# Mutating a minibinder against a DUF4404 protein

The target is a DUF4404 domain-containing protein from Chloroflexota.

Target sequence: MEKNELHDLLNQLHQEIKKTKEVDDKGLALLRDLEADIAALLDRSDETFEPVKSSVFKNMSDTIVHFEVTHPTLTDQVTKISDILSGAGI

Starting binder sequence: SPSLIRLYRRLVKAVKNGDIEEIRRTIDEILRRARRASENGIEMAINLVEQLAERVKDEKIKKLIKKLEKELEGI

Backbone model:
């Protein structure tokens, strides 16, 4: 079930954010915004048909760019979720 | 076939390695994949590629990345 997969990945990303250390001020702001986005996505009902806000995709891309060298696990998890929200909507 | 974001990350590795042939191959694959992508996927790819172009120092590689950005914007 793809809906269960997204929720599992969102929860995994949330846990990874809580474990993330050694983060500069820009990174902290990105993670706070990402955490808010995760909470909103987890609160969506199965019957919601509104598109995901474009700001979510911007925040995810900025997170990938900022953390890809220093935090590869975090970056991999954001990539998987981004793929589902943007590309798997194929 | 890999997503645009996964292809972008492959492009970043090729740029770090200075591997011009892999850069060209990955760019071609990005452009082919983008024609099947959602608007949100293309917008993410443009943002990622734009930021890559800004941080690339090698002028030959930077020109290749900027050309990719322009071509994505045309889709």
């Amino acid at each position: 079930m793809e809906k269960n997969e997204l929720h599992d990945l969102l929860n995994q990303l949330h846990q990874e954010i809580k474990k993330t250390k050694e983060v500069d001020d820009k990174g902290l702001a990105l993670l706070r915004d990402l955490e808010a986005d995760i909470a909103a996505l987890l609160d969506r009902s199965d019957e919601t048909f509104e598109p995901v806000k474009s700001s979510v995709f911007k925040n995810m891309s900025d997170t990938i760019v900022h953390f890809e060298v220093t935090h590869p696990t975090l970056t991999d998890q954001v990539t998987k979720i981004s793929d589902i929200l943007s590309g798997a909507g194929i | 076939s890999p997503s645009l974001i996964r292809l972008y990350r492959r492009l970043v590795k090729a740029v770090k390695n200075g591997d011009i042939e892999e850069i060209r191959r990955t760019i071609d694959e990005i452009l082919r994949r983008a024609r099947r992508a959602s608007e949100n996927g293309i917008e993410m790819a443009i943002n990622l590629v734009e930021q890559l172009a800004e941080r690339v120092k090698d002028e030959k590689i930077k020109k290749l990345i900027k050309k990719l950005e322009k071509e994505l914007e045309g889709i």

Every structure and every effect on binding described here is a computational prediction, not a measurement.

## Helices 1 and 3 against the target

The first candidate is R9H+N40F. In the parent sequence, meaning the best design so far, R9 on binder helix 1 forms a salt bridge with target D76 and a hydrogen bond with target T79, while N40 on helix 3 rests against target F57 and S86. The pair ranks lower and is dropped. H9 keeps the hydrogen bond, and F40 spreads over target V52, V56, F57, L85 and S86. The lost salt bridge may outweigh the added packing, but either mutation could be responsible.

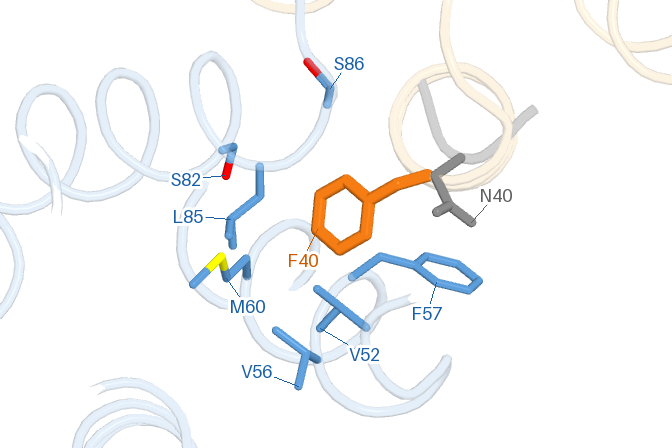
N40F near target V52, V56, F57, L85 and S86, with the old side chain gray, the new one orange and target residues blue. Each close-up shows one of several predicted models, with close polar atoms joined by dashes; some don't hold up in repeat predictions, and the text doesn't count them.

I5Q changes a helix 1 isoleucine that lies against target T79 and S82. Computed binding goes down sharply. The complex has no reliable pose, so I can only suggest that a polar amide is costly to bury here.

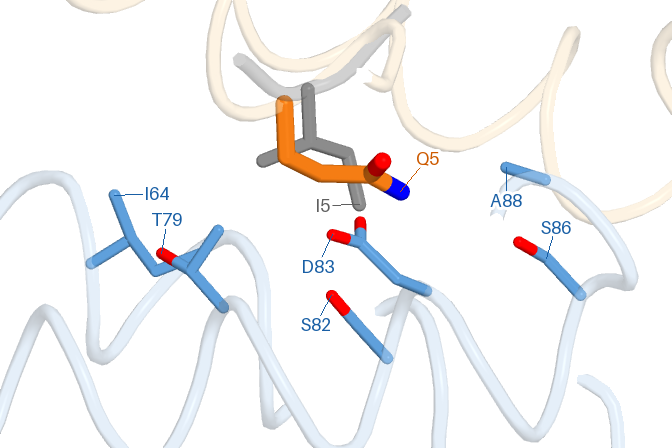
I5Q with target I64, T79, S82 and D83.

R6L+M44L alters both helices. Binder R6 leans on target T79 and pairs with D83, and binder M44 reaches among target F57, M60, S61 and S82. This is a far poorer predicted binder. L6 still meets target T79 but cannot form the salt bridge, and L44 retains only target F57. Either loss could account for the drop.

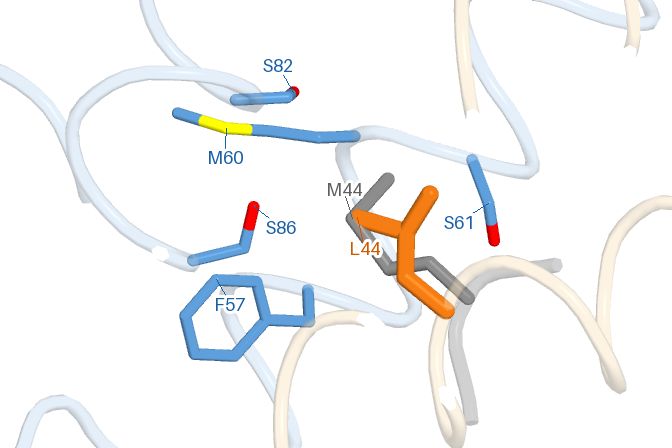
M44L among target F57, M60, S61 and S82.

## Along helix 3

L48H replaces a leucine seated on target S61 and I64. The candidate ranks far lower, and no dependable pose emerges. A polar, rigid imidazole is probably a poor partner for the hydrocarbon side chain of target I64.

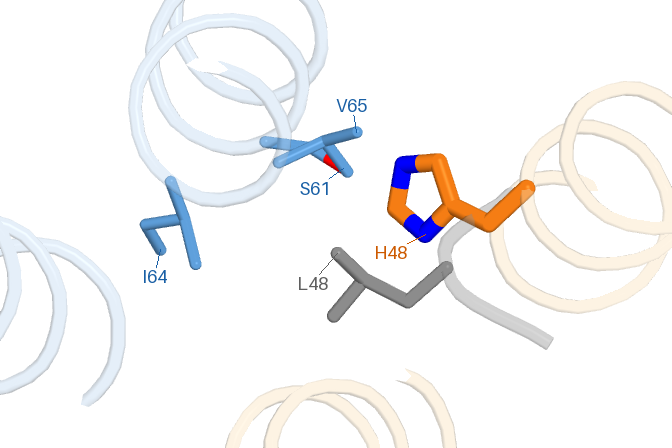
L48H facing target S61, I64 and V65.

Next door, N47Q lengthens an asparagine that touches target K58 and hydrogen-bonds to S61. The mutation is predicted to weaken binding. Q47 keeps the contact with target K58 but loses the hydrogen bond, presumably because the extra methylene carries the amide past the serine hydroxyl.

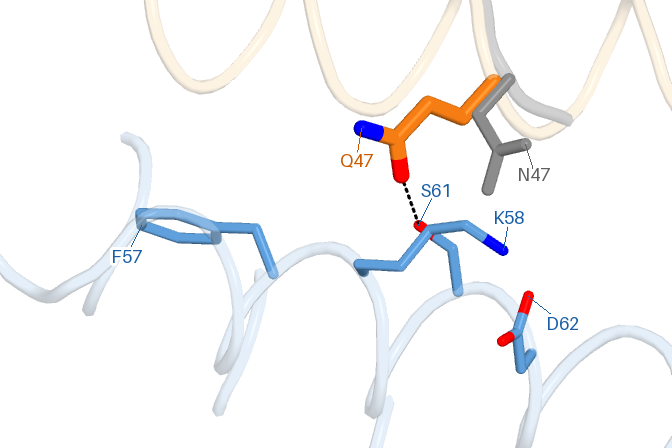
N47Q beside target K58, S61 and D62.

Binder R55 forms a salt bridge with target E68, and R55L puts a leucine there. Computed binding falls a long way. L55 only grazes target V65, and a new hydrogen bond from binder N47 to target D62 apparently cannot make up for the missing charge pair.

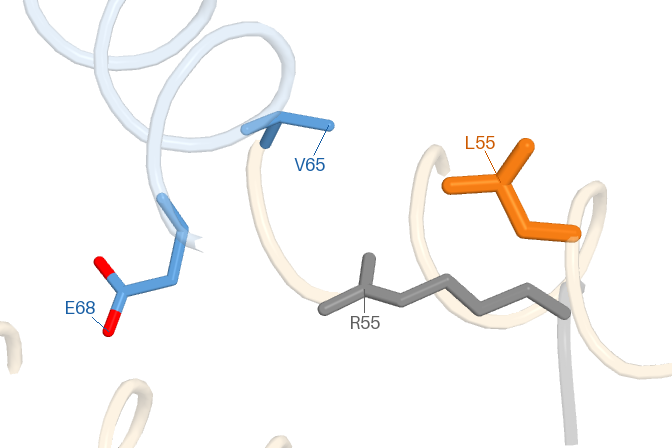
R55L with target V65 and E68.

## The face of helix 1

I5Y+R9H puts rings in place of binder I5, which sits on target T79 and S82, and binder R9, which bonds to target D76 and T79. The result is far inferior by the score, with no trustworthy pose to inspect. Tyrosine may be too bulky, and histidine is short and mostly neutral for pairing with an aspartate, but the effects cannot be separated.

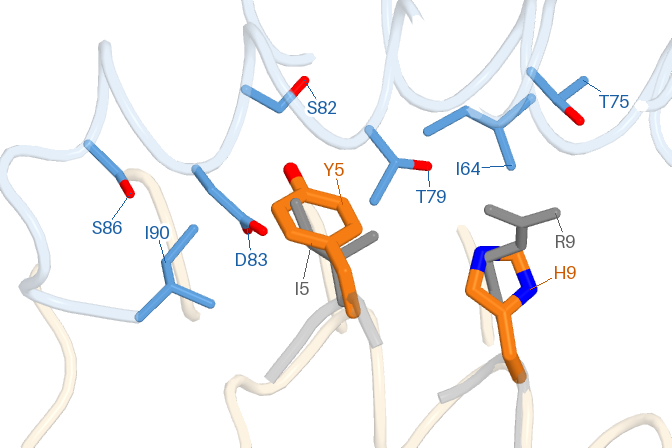
I5Y+R9H near target T75, T79, S82 and D83.

## The far end of helix 3

Q51G removes a side chain that hydrogen-bonds to target D62 and lies over V65. It ranks lower. G51 hardly reaches target V65, although binder Y8 and N47 gain hydrogen bonds to target E68 and D62, respectively. The lost glutamine contacts are a likely cause, and glycine may also loosen the helix.

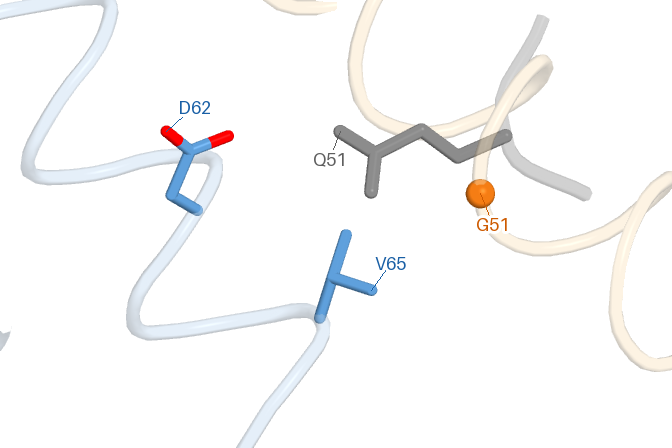
Q51G opposite target D62 and V65.

R55Y substitutes tyrosine for the arginine paired with target E68. Predicted binding weakens greatly, and the binder cannot be placed with confidence. Taken with R55L, this suggests that this parent sequence depends on a long, positive side chain here.

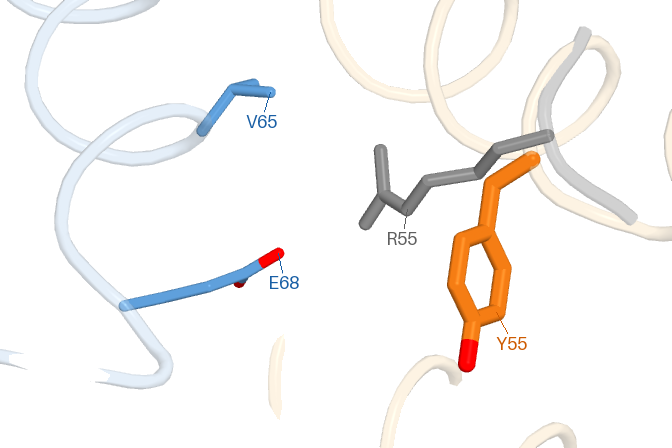
R55Y laid onto the earlier design's pose, with target V65 and E68.

Q51R brings a positive charge to the position where glutamine meets target D62 and V65. The candidate is a poorer predicted binder. R51 does form a salt bridge with target D62 and still covers V65, but it also comes close to target K58. Repulsion from that lysine may cost more than the salt bridge returns.

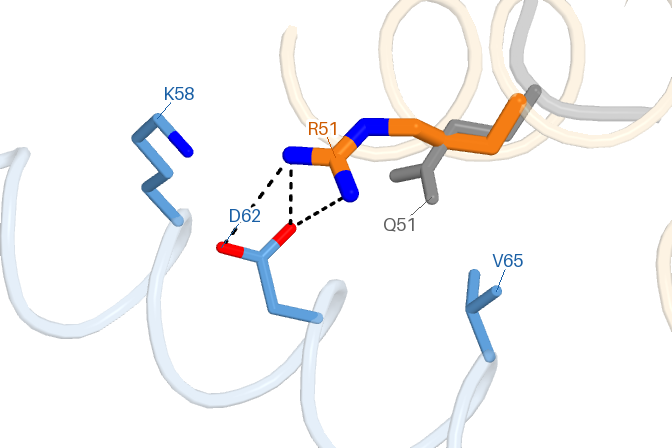
R51 from the Q51R mutation, with target K58, D62 and V65.

## Packing around target T79, S82 and S86

The parent sequence is still the starting design. I5V+G74A trims the isoleucine lying on target T79 and S82, and changes a helix 4 glycine with no lasting target contact. Computed binding goes up, and both mutations are carried forward. V5 packs against target T79 alone and A74 makes no stable contact, so the contacts do not explain the gain. Valine may fit more easily, or alanine may steady helix 4; neither is tested alone.

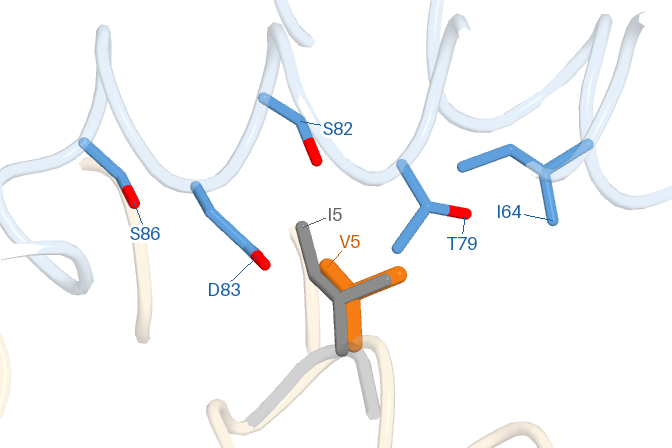
I5V with target I64, T79 and S82.

In this new parent sequence, R9 lies along target T75 and bonds to D76 and T79. With R9W, the candidate ranks far lower. W9 contacts target I64, E68 and T75 and keeps the hydrogen bond to T79, but the salt bridge disappears, and binder N40 and N47 lose their packing against target S86 and K58, respectively. A broad ring seems a poor substitute for charge on this acidic patch.

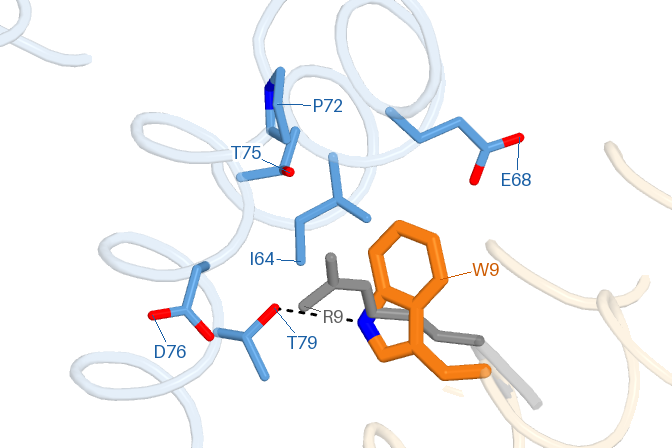
R9W among target I64, E68, T75, D76 and T79.

M44I changes only the methionine that nestles among target F57, M60, S61 and S82. It is predicted to weaken binding severely. Like the earlier leucine, I44 holds on to just target F57. Hydrophobicity alone appears insufficient, and the site probably needs the reach of an unbranched, flexible chain.

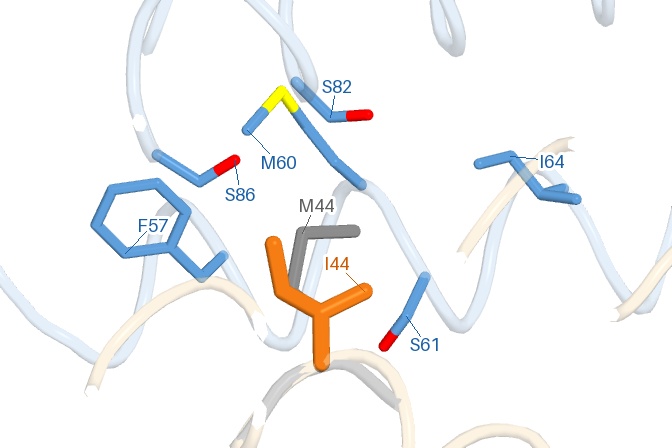
M44I surrounded by target F57, M60, S61 and S82.

G41A adds a methyl group to a helix 3 glycine that brushes target S86. This is a better predicted binder and becomes the parent sequence. A41 still only brushes that serine, and binder N47 stops packing against target K58, so the contacts offer no explanation. Alanine may stabilize the helix that presents binder M44 and L48.

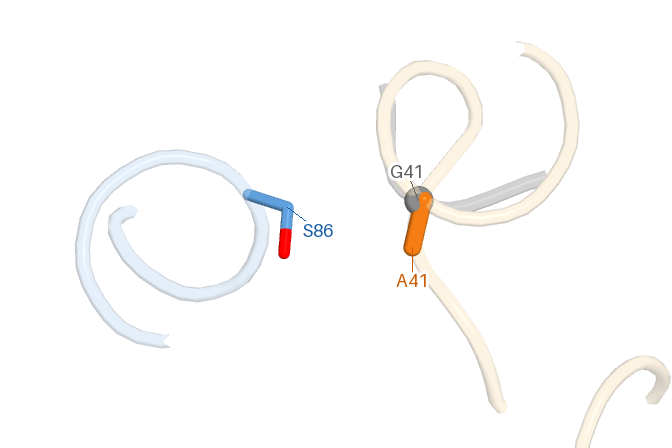
G41A next to target S86.

## The rim and the binder's outer surface

E21G removes a helix 2 glutamate that has no persistent contact with the target. The ranking is essentially unchanged, and the parent sequence stays. G21 makes no such contact either, consistent with a position that contributes little to the interface.

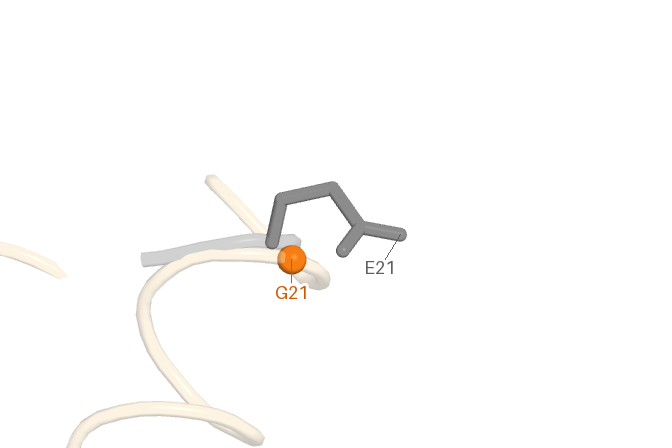
E21G, with no target residue near enough to draw.

Y8W enlarges a helix 1 tyrosine that lightly touches target I64 and V65. Computed binding drops steeply. W8 only skims target V65, E68 and V69, yet the binder shifts. Its V5 moves from target T79 to I64, and its S3 and S38 lose their hydrogen bonds to target D83 and the S86 backbone, respectively. The larger ring may lever the binder out of register.

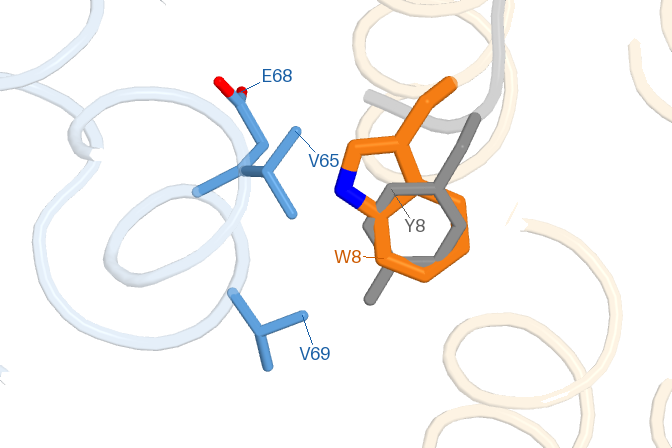
Y8W with the old binder laid onto the new pose, near target V65, E68 and V69.

I75V shortens the binder's C-terminal residue, which has no steady partner on the target. The candidate ranks about level with the parent sequence and is not kept. V75 likewise finds no partner, which probably explains the indifference.

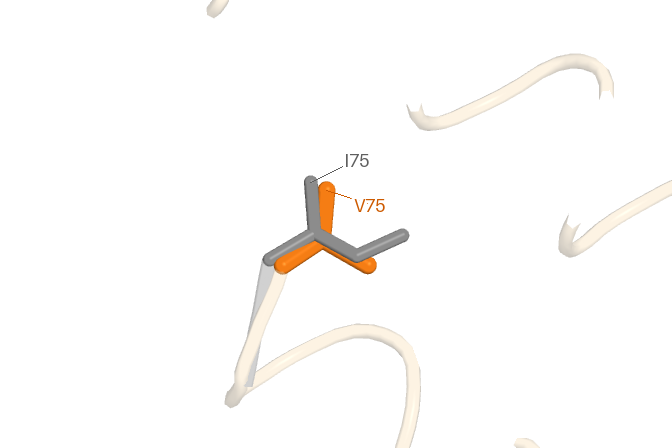
I75V, with no target residue within drawing distance.

## Around target I64

L48M exchanges the leucine on target S61 and I64 for methionine. The mutation is predicted to strengthen binding and is carried forward. M48 keeps those contacts and extends to target V65, and binder R9 now touches target I64, though binder N40 and M44 let go of target S86 and M60, respectively. Set beside L48H, this suggests a preference for a nonpolar chain that can mould itself to the surface.

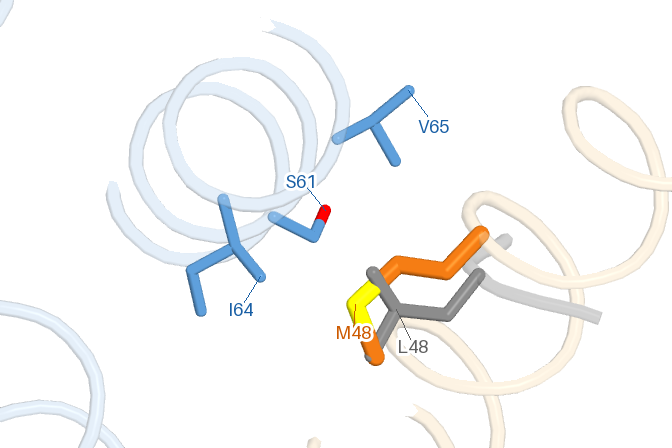
L48M against target S61, I64 and V65.

S3L+R9P changes a loop serine hydrogen-bonded to target D83, along with an arginine that now lies across target I64 and T75, pairs with E68 and D76, and hydrogen-bonds to T79. The candidate ranks far lower and is discarded. In a shifted pose, L3 meets target G89 and I90, P9 scarcely reaches target E68, and binder R6 loses target T79 and D83. Proline may distort helix 1 besides removing the charge, but S3L could share the blame.

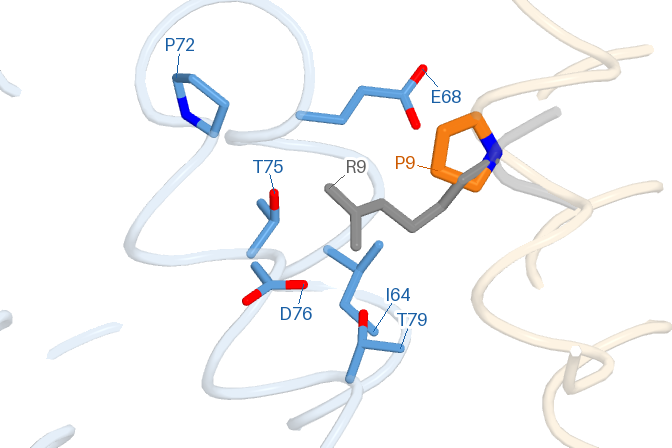
R9P near target I64, E68, T75, D76 and T79.

## The whole interface

The best design carries I5V+G41A+L48M+G74A. It ranks far higher than the start, and its interface is predicted with confidence.

Final binder sequence: SPSLVRLYRRLVKAVKNGDIEEIRRTIDEILRRARRASENAIEMAINMVEQLAERVKDEKIKKLIKKLEKELEAI

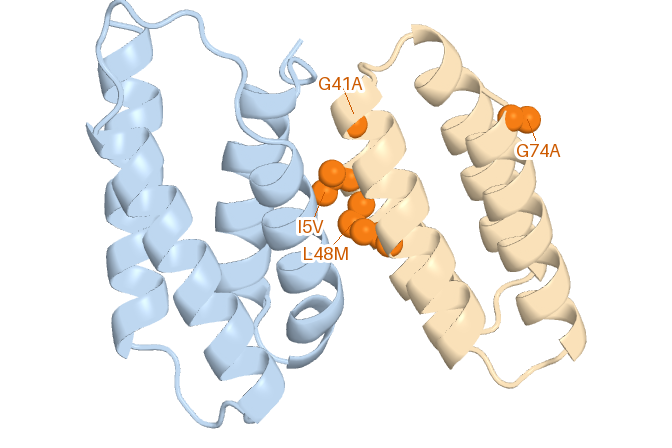
The final complex, with the target pale blue, the binder pale orange and side chains that differ from the start as orange spheres.

The predictions favor flexible, nonpolar side chains in the middle of binder helix 3, with M44 on target F57, S61 and S82, and M48 on target S61, I64 and V65. Neutral amides surround them: N40 rests on target F57, N47 hydrogen-bonds to target S61 and D62, and Q51 engages target D62 and V65. Alanine is preferred to glycine at binder position 41.

On helix 1, they favor a small aliphatic residue at position 5 against target T79, and arginines facing the target's acids, R6 for D83 and R9 for E68 and D76. The binder's loop serines S3 and S38 add hydrogen bonds to target D83 and the S86 backbone. Arginine also looks safest at binder position 55, although its salt bridge is not among the final design's main contacts.

The predictions argue against giving up those arginines, a verdict that is less certain for R6 because it is never mutated alone. They also disfavor polar residues at binder positions 5 and 48, branched ones at 44, a longer amide at 47, glycine or arginine at 51, and a larger ring at 8.